Reading an antibody interface with a DUF342 protein

The target is a DUF342 domain-containing protein from Streptosporangiales, possibly just one domain of it.

Target sequence: MSIEDEIRQVEEDLARLRAENKDMRDQIRTMGATDQIEISAMISQSDEQLELIAELERRRDRLMEKQKEEGAH

The binder, an antibody Fv, starts as: VH: QVQLVQSGAEVKKPGASVKVSCRASGYTITNLPISWVRQAPGQGLEWMGWIDLNNTNTDYSQKLQGRVTMTTDTSTNTVYMELRTLQSDDTAVYYCARSIIFFLLGRLFLQITVWGQGTTVTVSS VL: DVVMTQSPLSLPVTLGQPASISCRSSQSLYSIFARWYTNWFQQGPGQSPRRLIYKTSKRSSGVPDRFSGSGSGTDFTLKISRVEAEDVGVYYCMQNLDTPPTFGGGTKVEIK

Computed backbone of the complex, before any changes:
Amino acid sequence: MSIEDEIRQVEEDLARLRAENKDMRDQIRTMGATDQIEISAMISQSDEQLELIAELERRRDRLMEKQKEEGAH
Amino acid sequence: QVQLVQSGAEVKKPGASVKVSCRASGYTITNLPISWVRQAPGQGLEWMGWIDLNNTNTDYSQKLQGRVTMTTDTSTNTVYMELRTLQSDDTAVYYCARSIIFFLLGRLFLQITVWGQGTTVTVSS
Amino acid sequence: DVVMTQSPLSLPVTLGQPASISCRSSQSLYSIFARWYTNWFQQGPGQSPRRLIYKTSKRSSGVPDRFSGSGSGTDFTLKISRVEAEDVGVYYCMQNLDTPPTFGGGTKVEIK
């Protein structure tokens, strides 16, 4: 897989994860105030999704640097 | 506090149906899905399916497809599970359980969080 | 369906001693999502199940630190560092990576 293909795959994964995280946050917004344990669990899940997003963002940035290095002659 | 209170024990004959109720308090059933899980005597836990009113979806285990129906009454904050064409191996404790459904890269994840007290259904001739 | 295999089926333990329960999945649970592929439940006599551990190693609210979970790939473990009388019951692992969610067959912990 080329560096270009890897960057594209990571960007597709990021777009999907961001949409899925937005859907989780939207679900949290519809929950009642009396549901504290479940709200806390869902916030924790949303935070774990953000951590995964951050990990993939770092991988994308590393791939972009590598692509830039290969493009320099 | 979230509680799930189920209907009482049932004794049924083979071929009959049973409809178990699960009333939620402390949350509204349109906010999070409800799963049903059963436990036959001396056996482990078996997931039966879930109902999610936020997306108007149900999903039933393939083993029970065609025999199980899950419905709701939002005015009473209650979910129902009906199991038809009962046989002796349907004898079990039936639990409703609140669930969280989410997706990661298109894969569905389900967490089971708060359980009802269980409903014993005995199927005997 | 993912099959979850628990061992042992029965675990007699002495009060104050450690206990360890194993769970093996029939498929590798994807490592980028490692945090979500197992849960552990405790079911006391005559009681409904209670979640102890989620995301393989996270304790649910109100669960004592003597309970810990670990594992990756296909092999997962629940440990009780010092068994107390209240820990008697049946313990189940569950995978929630793939639909349908599936449970292990259970491990009965009892005091000898």

The site spans two helical stretches of the target and the loop from M31 to D35 between them. It mixes acidic residues, such as E20, E38 and E48, with nonpolar ones, such as L17, M24, M42 and L52. Binder residues are marked VH or VL, and numbering is sequential along each chain. Every structure and outcome here is a computed prediction, unverified by measurement. Each variant is compared with the incumbent, the best design so far.

1. Is VH Q111L + VL W36I + VL Y54Q bad news for binding? No, the prediction is good news, and this becomes the incumbent. VL I36 rests against target E48 and VL Q54 grazes target S44, where neither aromatic predecessor made steady contact. VH 111 shifts its faint touch from target Q45 to A41, and VH G26 loses a backbone hydrogen bond to target T34. Smaller VL side chains may fit the helix better, but the credit is shared.

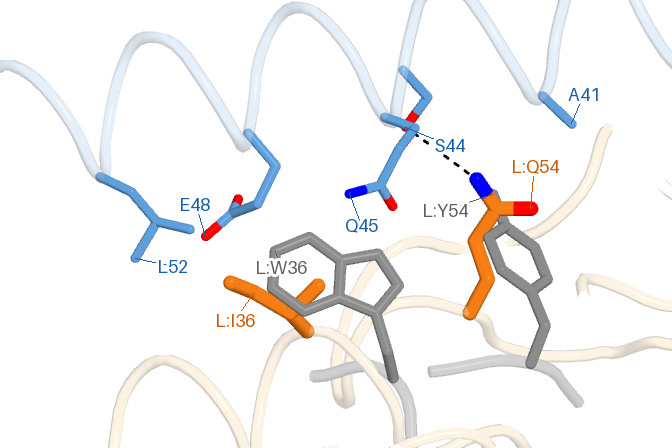
VL W36I and Y54Q near target S44, Q45 and E48, with old side chains gray, new ones orange and target residues blue. Each close-up shows one of several predicted models, with close polar atoms joined by dashes; the text goes by what most predictions agree on, which may be fewer bonds.

2. What should we expect of VH L32N + F103L + L111F? Binding is likely impaired, so the incumbent stays. VH L32 lay against target E38, and the polar asparagine makes no steady contact. VH L103 still meets target E20, while VH F111 only brushes target Q45. The lost packing at VH 32 is a plausible cause.

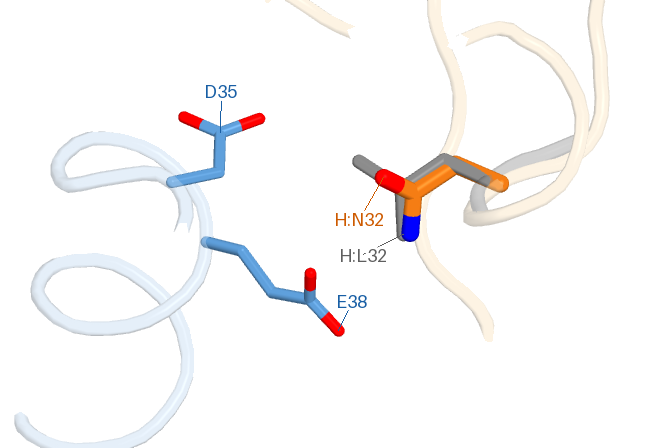
VH L32N near target D35 and E38, with the old binder laid onto the new pose.

3. If the incumbent acquires VH R98S + VH L111E + VL I32T, which way does binding move? Sharply downward, most likely, with no reliable bound structure to inspect. VH R98 formed salt bridges with target D35 and E38, which serine cannot do. The variant also adds an acid near an acidic target and makes VL 32, which touched target L52, more polar.

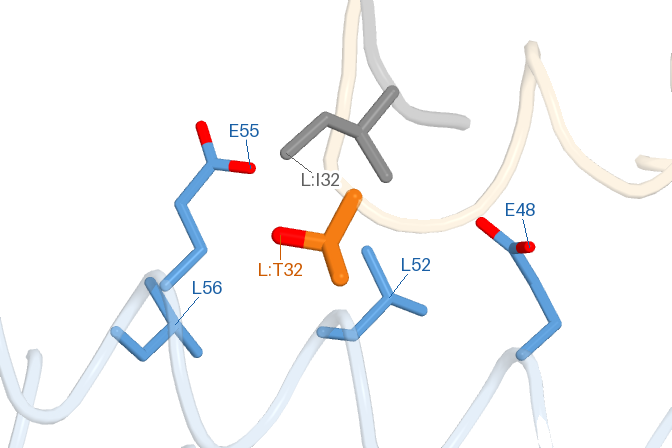
VL I32T near target E48, L52, E55 and L56, overlaid on the earlier pose.

4. Does VH Y27E + VH F102R + VL I36K tend to improve or spoil binding? It is predicted to spoil it badly, leaving the placement uncertain. VH F102 lay against target M24 and Q45, and VL I36 against target E48, whereas VH Y27 had no steady partner. Even on an acidic target, positive charges may be poor replacements for nonpolar packing.

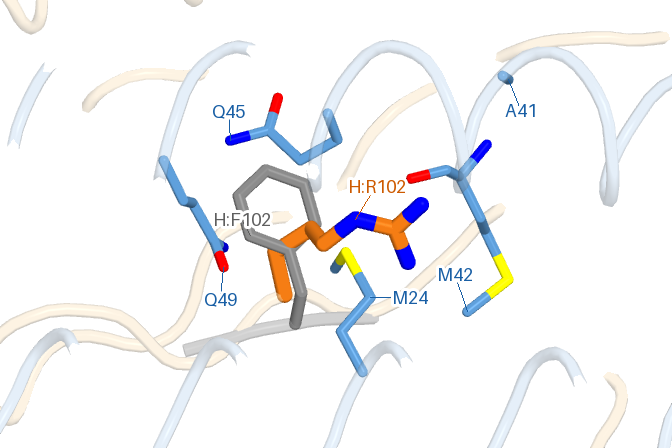
VH F102R near target M24, M42 and Q45, overlaid on the earlier pose.

5. Does VH G106Y + VL K58G reduce affinity? Yes, the predicted drop is large, and no dependable arrangement emerges. The backbone of VH G106 hydrogen-bonded to target E20, and a bulky tyrosine may obstruct that approach or bend the loop. VL K58 only skimmed target S44, though its loss could also matter.

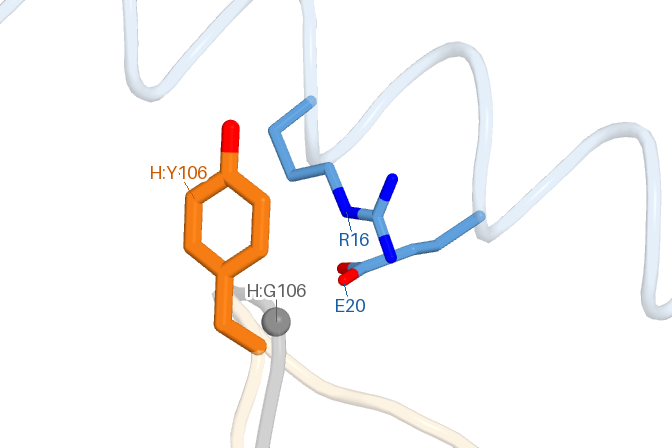
VH G106Y beside target R16 and E20.

6. Is binding diminished with VH I100L + VH L105S + VL Y30V? Yes, greatly in the prediction, which cannot place the binder with confidence. VH L105 covered target D13, R16 and L17, a surface serine is probably too small to span. The other substitutions alter VH 100, against target E38 and M42, and VL 30, against target L56.

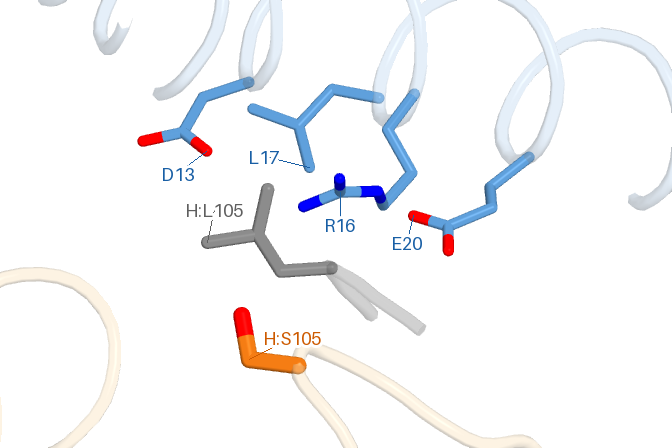
VH L105S near target D13, R16, L17 and E20, overlaid on the earlier pose.

7. Would VH Y27S + R98Y be bad news? Yes, weaker binding is expected. Uncharged VH Y98 loses the salt bridges to target D35 and E38, and VH T113 loses its hydrogen bond to that same glutamate. A new backbone hydrogen bond from VH F103 to target Q49 apparently cannot compensate. VH 27 has no steady contact before or after, so suspicion falls on losing the arginine.

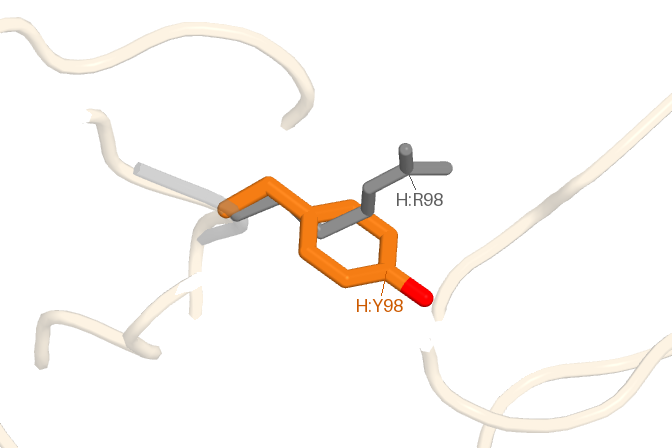
VH R98Y, with the old binder laid onto the new pose and no target residue near enough to draw.

8. What is the outlook for VH L105E + VL K55N? Binding is likely impaired. VH 105 loses its packing around target L17 and its backbone hydrogen bond to target E20, perhaps because nearby acids repel glutamate. VL 55 trades a salt bridge with target E48 for hydrogen bonds to S44 and Q45. The binder shifts, with VH F102 leaving target Q45 for Q27 and M42.

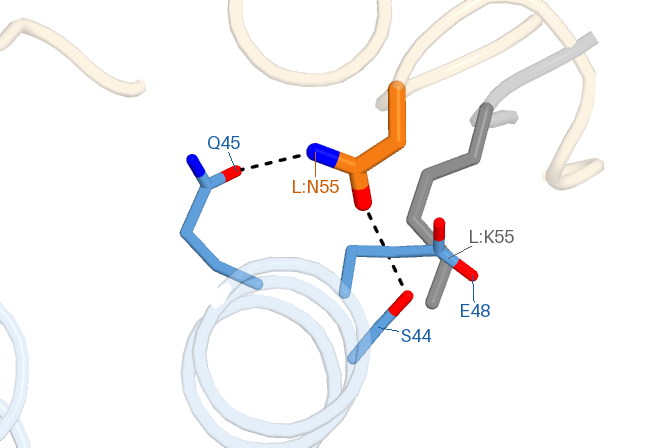
VL K55N beside target S44, Q45 and E48.

9. Suppose we make VH R98N + VH L104S + VL Y30L: where does binding go? Far downward, most likely, with no trustworthy complex. The salt bridges of VH R98 are again impossible, while VH L104, which touched target L17 and L52, becomes small and polar. VL 30 also changes beside target L56, so the blame cannot be divided.

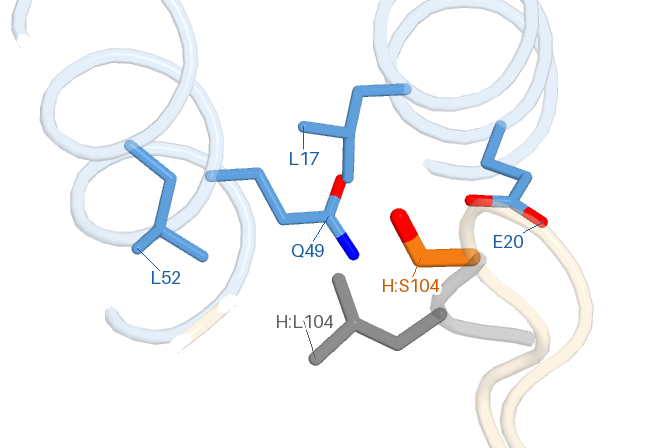
VH L104S near target L17, E20, Q49 and L52, overlaid on the earlier pose.

10. Does VH G26E + F103Y help or hurt? It is predicted to help, and becomes the incumbent. VH Y103 lies against target E20 as phenylalanine did, and VH E26 has no steady contact. Elsewhere, VH Q1 gains hydrogen bonds to the backbone of target T34, Q36 and I37, while VH L104 leaves target L52. The benefit may therefore be indirect, through a better seated VH N-terminus.

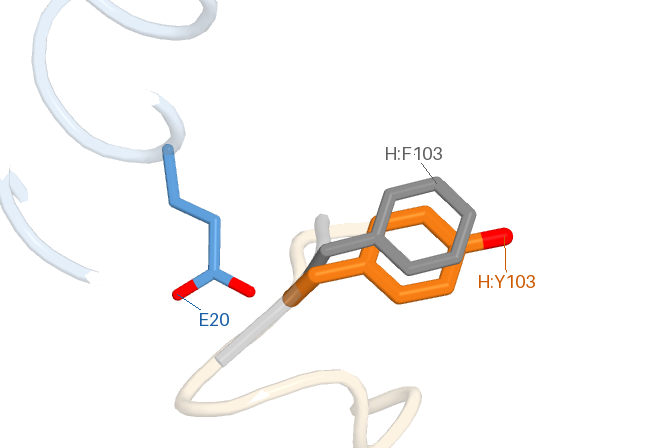
VH F103Y beside target E20.

11. Does VH L32N + I100A + Y103W lower affinity? Yes, by a wide predicted margin. VH N32 only grazes target M31 and E38, where leucine sat snugly, and VH A100 keeps target M42 but loses E38. VH W103 retains target E20 and adds a backbone hydrogen bond to Q49, yet the VH Q1 hydrogen bonds vanish. Thinner packing around target E38 may be responsible.

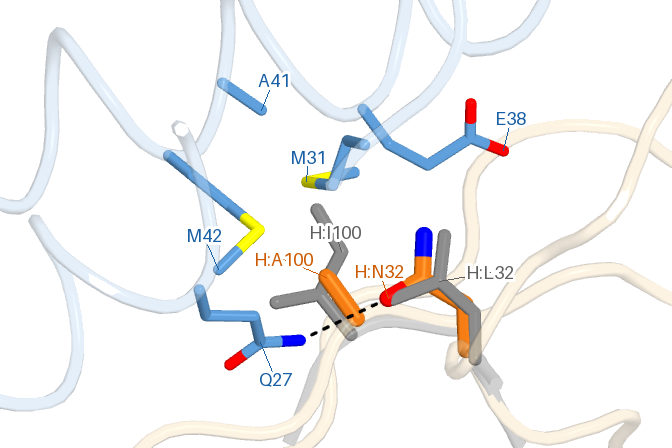
VH L32N and I100A near target M31, E38, A41 and M42.

12. Is binding diminished by VH I100F + L111Q? No, it is predicted to be about the same, and the incumbent stays. The ring of VH F100 gives up target E38, keeps M42 and reaches M24, A41 and Q45. VH 111 loses its faint touch on target A41. Broader contact need not bring a net gain.

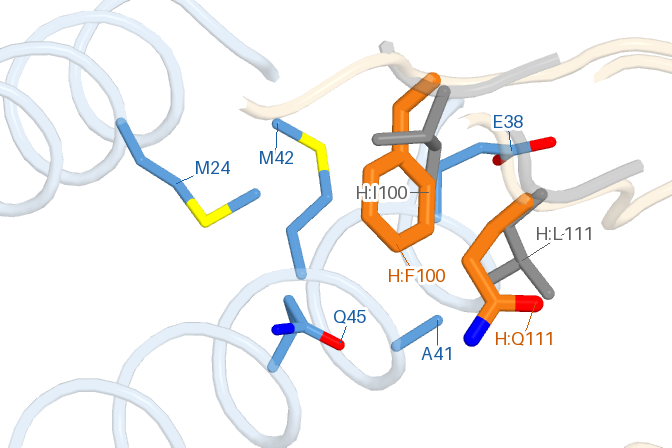
VH I100F and L111Q near target M24, E38, A41, M42 and Q45.

13. Is VH T30D + G106D + T113K bad news? Yes, very bad in the prediction, with no credible docking. Aspartates arrive at VH 30, near target D35, and at VH 106, whose backbone bonded to target E20, so repulsion is plausible. Lysine might complement target E38, but it replaces a threonine that already nestled against it and hydrogen-bonded to it.

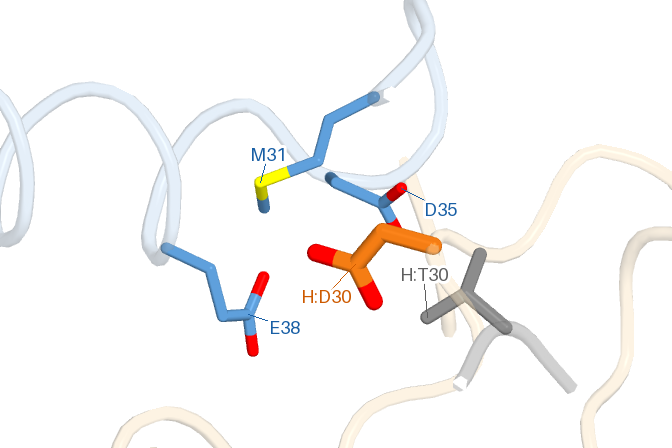
VH T30D near target M31, D35 and E38, overlaid on the earlier pose.

14. How should VH L104G + VH L105S + VL I36R fare? Binding is likely much impaired, and the binder's position is unresolved. Both VH leucines touched target L17, with VH 104 also reaching target Q49 and VH 105 target D13. Removing them probably strips the loop of its nonpolar grip, though arginine at VL 36, near target Q45, may contribute.

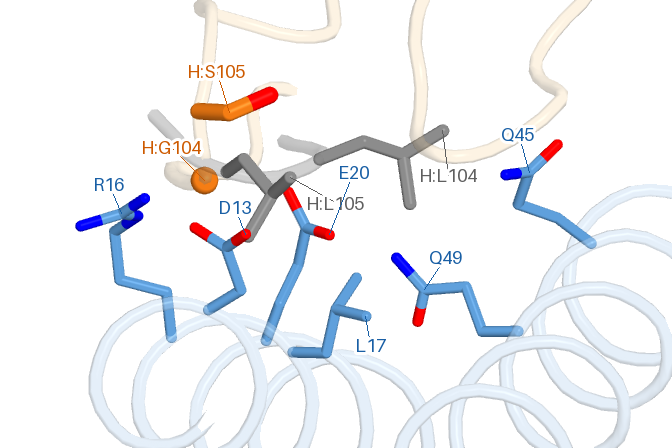
VH L105S and L104G near target D13, R16, L17, E20 and Q49.

15. Given VH T30A + VL I32V + VL F33S, which way does binding move? Probably nowhere, so the incumbent stays. VH A30 settles against target M31 in place of a faint touch on D35, and both smaller VL residues meet target L52. VL R35 gains salt bridges to target E51 and E55, while VL K55 loses a hydrogen bond to the backbone of target S44. These positions seem tolerant.

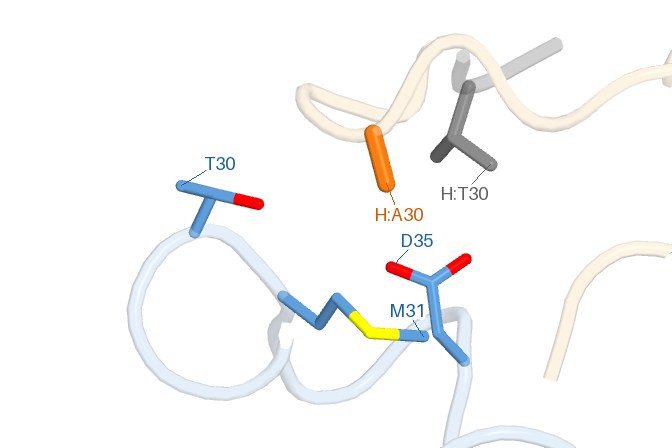
VH T30A near target T30, M31 and D35.

16. Does VH I100P + L105F + T113I improve or spoil binding? It is expected to spoil it severely. VH F105 preserves the leucine's contacts and adds target R16. However, VH P100 loses target E38, VH I113 cannot hydrogen-bond to it, and VH Q1 loses its bonds to the target backbone. Proline may also distort the loop.

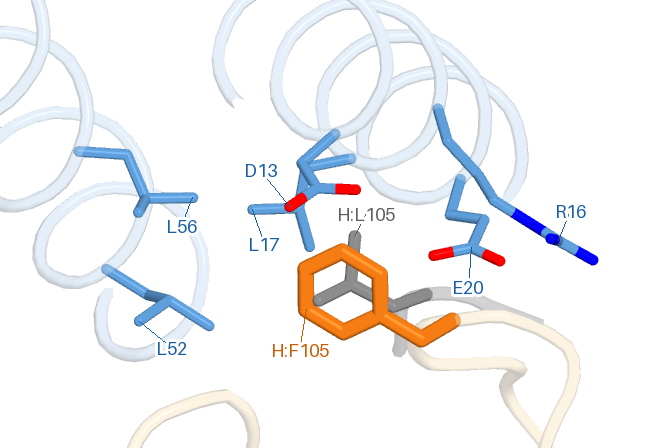
VH L105F near target D13, R16, L17 and E20.

17. Does VH I100F + VH L111Q + VL I36N reduce affinity? No, predicted affinity rises, and this becomes the incumbent. VH F100 again spans target M24, A41, M42 and Q45, and VH Q111 has no steady partner. Only VL I36N separates this from variant 12, so it appears to tip the balance. The contacts do not explain why, since asparagine merely gives up a faint touch on target Q45.

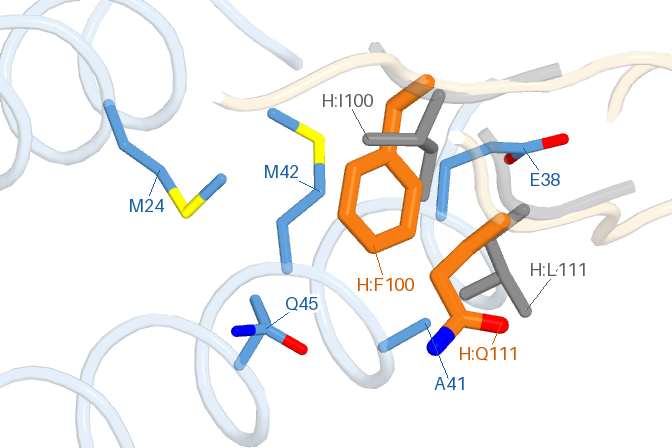
VH I100F and L111Q near target M24, E38, A41, M42 and Q45.

18. Is binding diminished by VH L32E + T113W? Yes, heavily in the prediction. VH E32 puts a negative charge beside target E38, where leucine packed without repulsion. Bulky VH W113 leaves target E38 for I37, and VH Q1 loses its hold on target T34, D35 and Q36. Repulsion and crowding may both contribute.

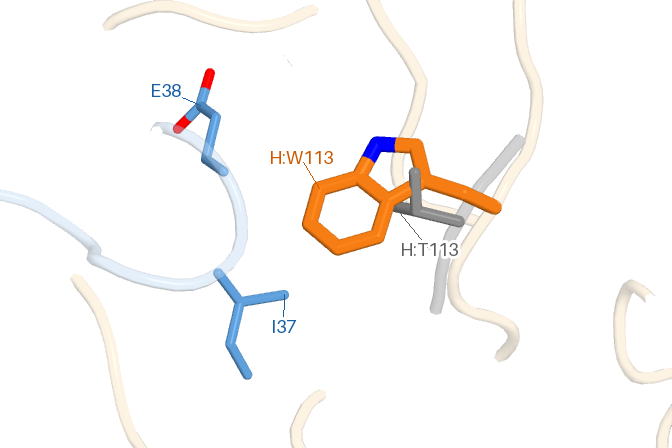
VH T113W near target I37 and E38, with the old binder laid onto the new pose.

Variant 17 is the best overall, predicted to bind far better than the start, with a confidently modelled interface. It carries VH G26E + I100F + F103Y and VL W36N + Y54Q, with VH 111 back to glutamine.

Final sequence: VH: QVQLVQSGAEVKKPGASVKVSCRASEYTITNLPISWVRQAPGQGLEWMGWIDLNNTNTDYSQKLQGRVTMTTDTSTNTVYMELRTLQSDDTAVYYCARSFIFYLLGRLFLQITVWGQGTTVTVSS VL: DVVMTQSPLSLPVTLGQPASISCRSSQSLYSIFARNYTNWFQQGPGQSPRRLIQKTSKRSSGVPDRFSGSGSGTDFTLKISRVEAEDVGVYYCMQNLDTPPTFGGGTKVEIK

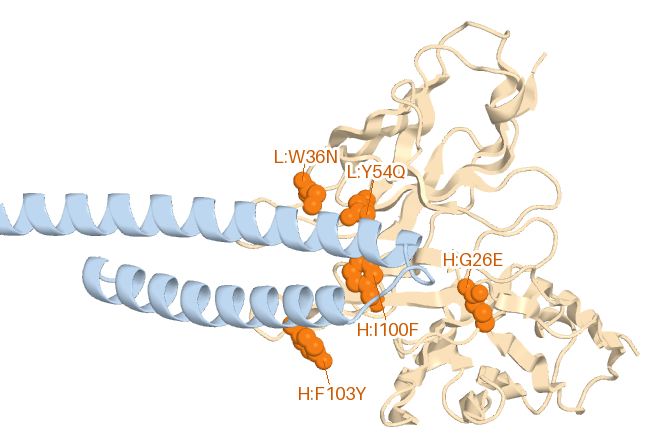
The final complex, with target pale blue, binder pale orange and side chains differing from the start as orange spheres.

What does this target want? Because substitutions came in groups, most lessons are inferences. The predictions favor arginine at VH 98 for target D35 and E38, with leucine at VH 32 and threonine at VH 113 beside that glutamate. They favor aromatic rings at VH 100 and 102 against target M24 and Q45, tyrosine at VH 103 against target E20, leucines at VH 104 and 105, and glycine at VH 106, leaving the loop backbone free to bond to target E20. At the edges, the best design has VH Q1 bonded to the backbone around target T34, VL K55 near target E48, and a small neutral residue at VL 36.

The predictions argue against removing that arginine, placing acids beside target acids, shrinking the VH loop's nonpolar side chains or giving them a charge, and adding bulk at VH 106 or 113.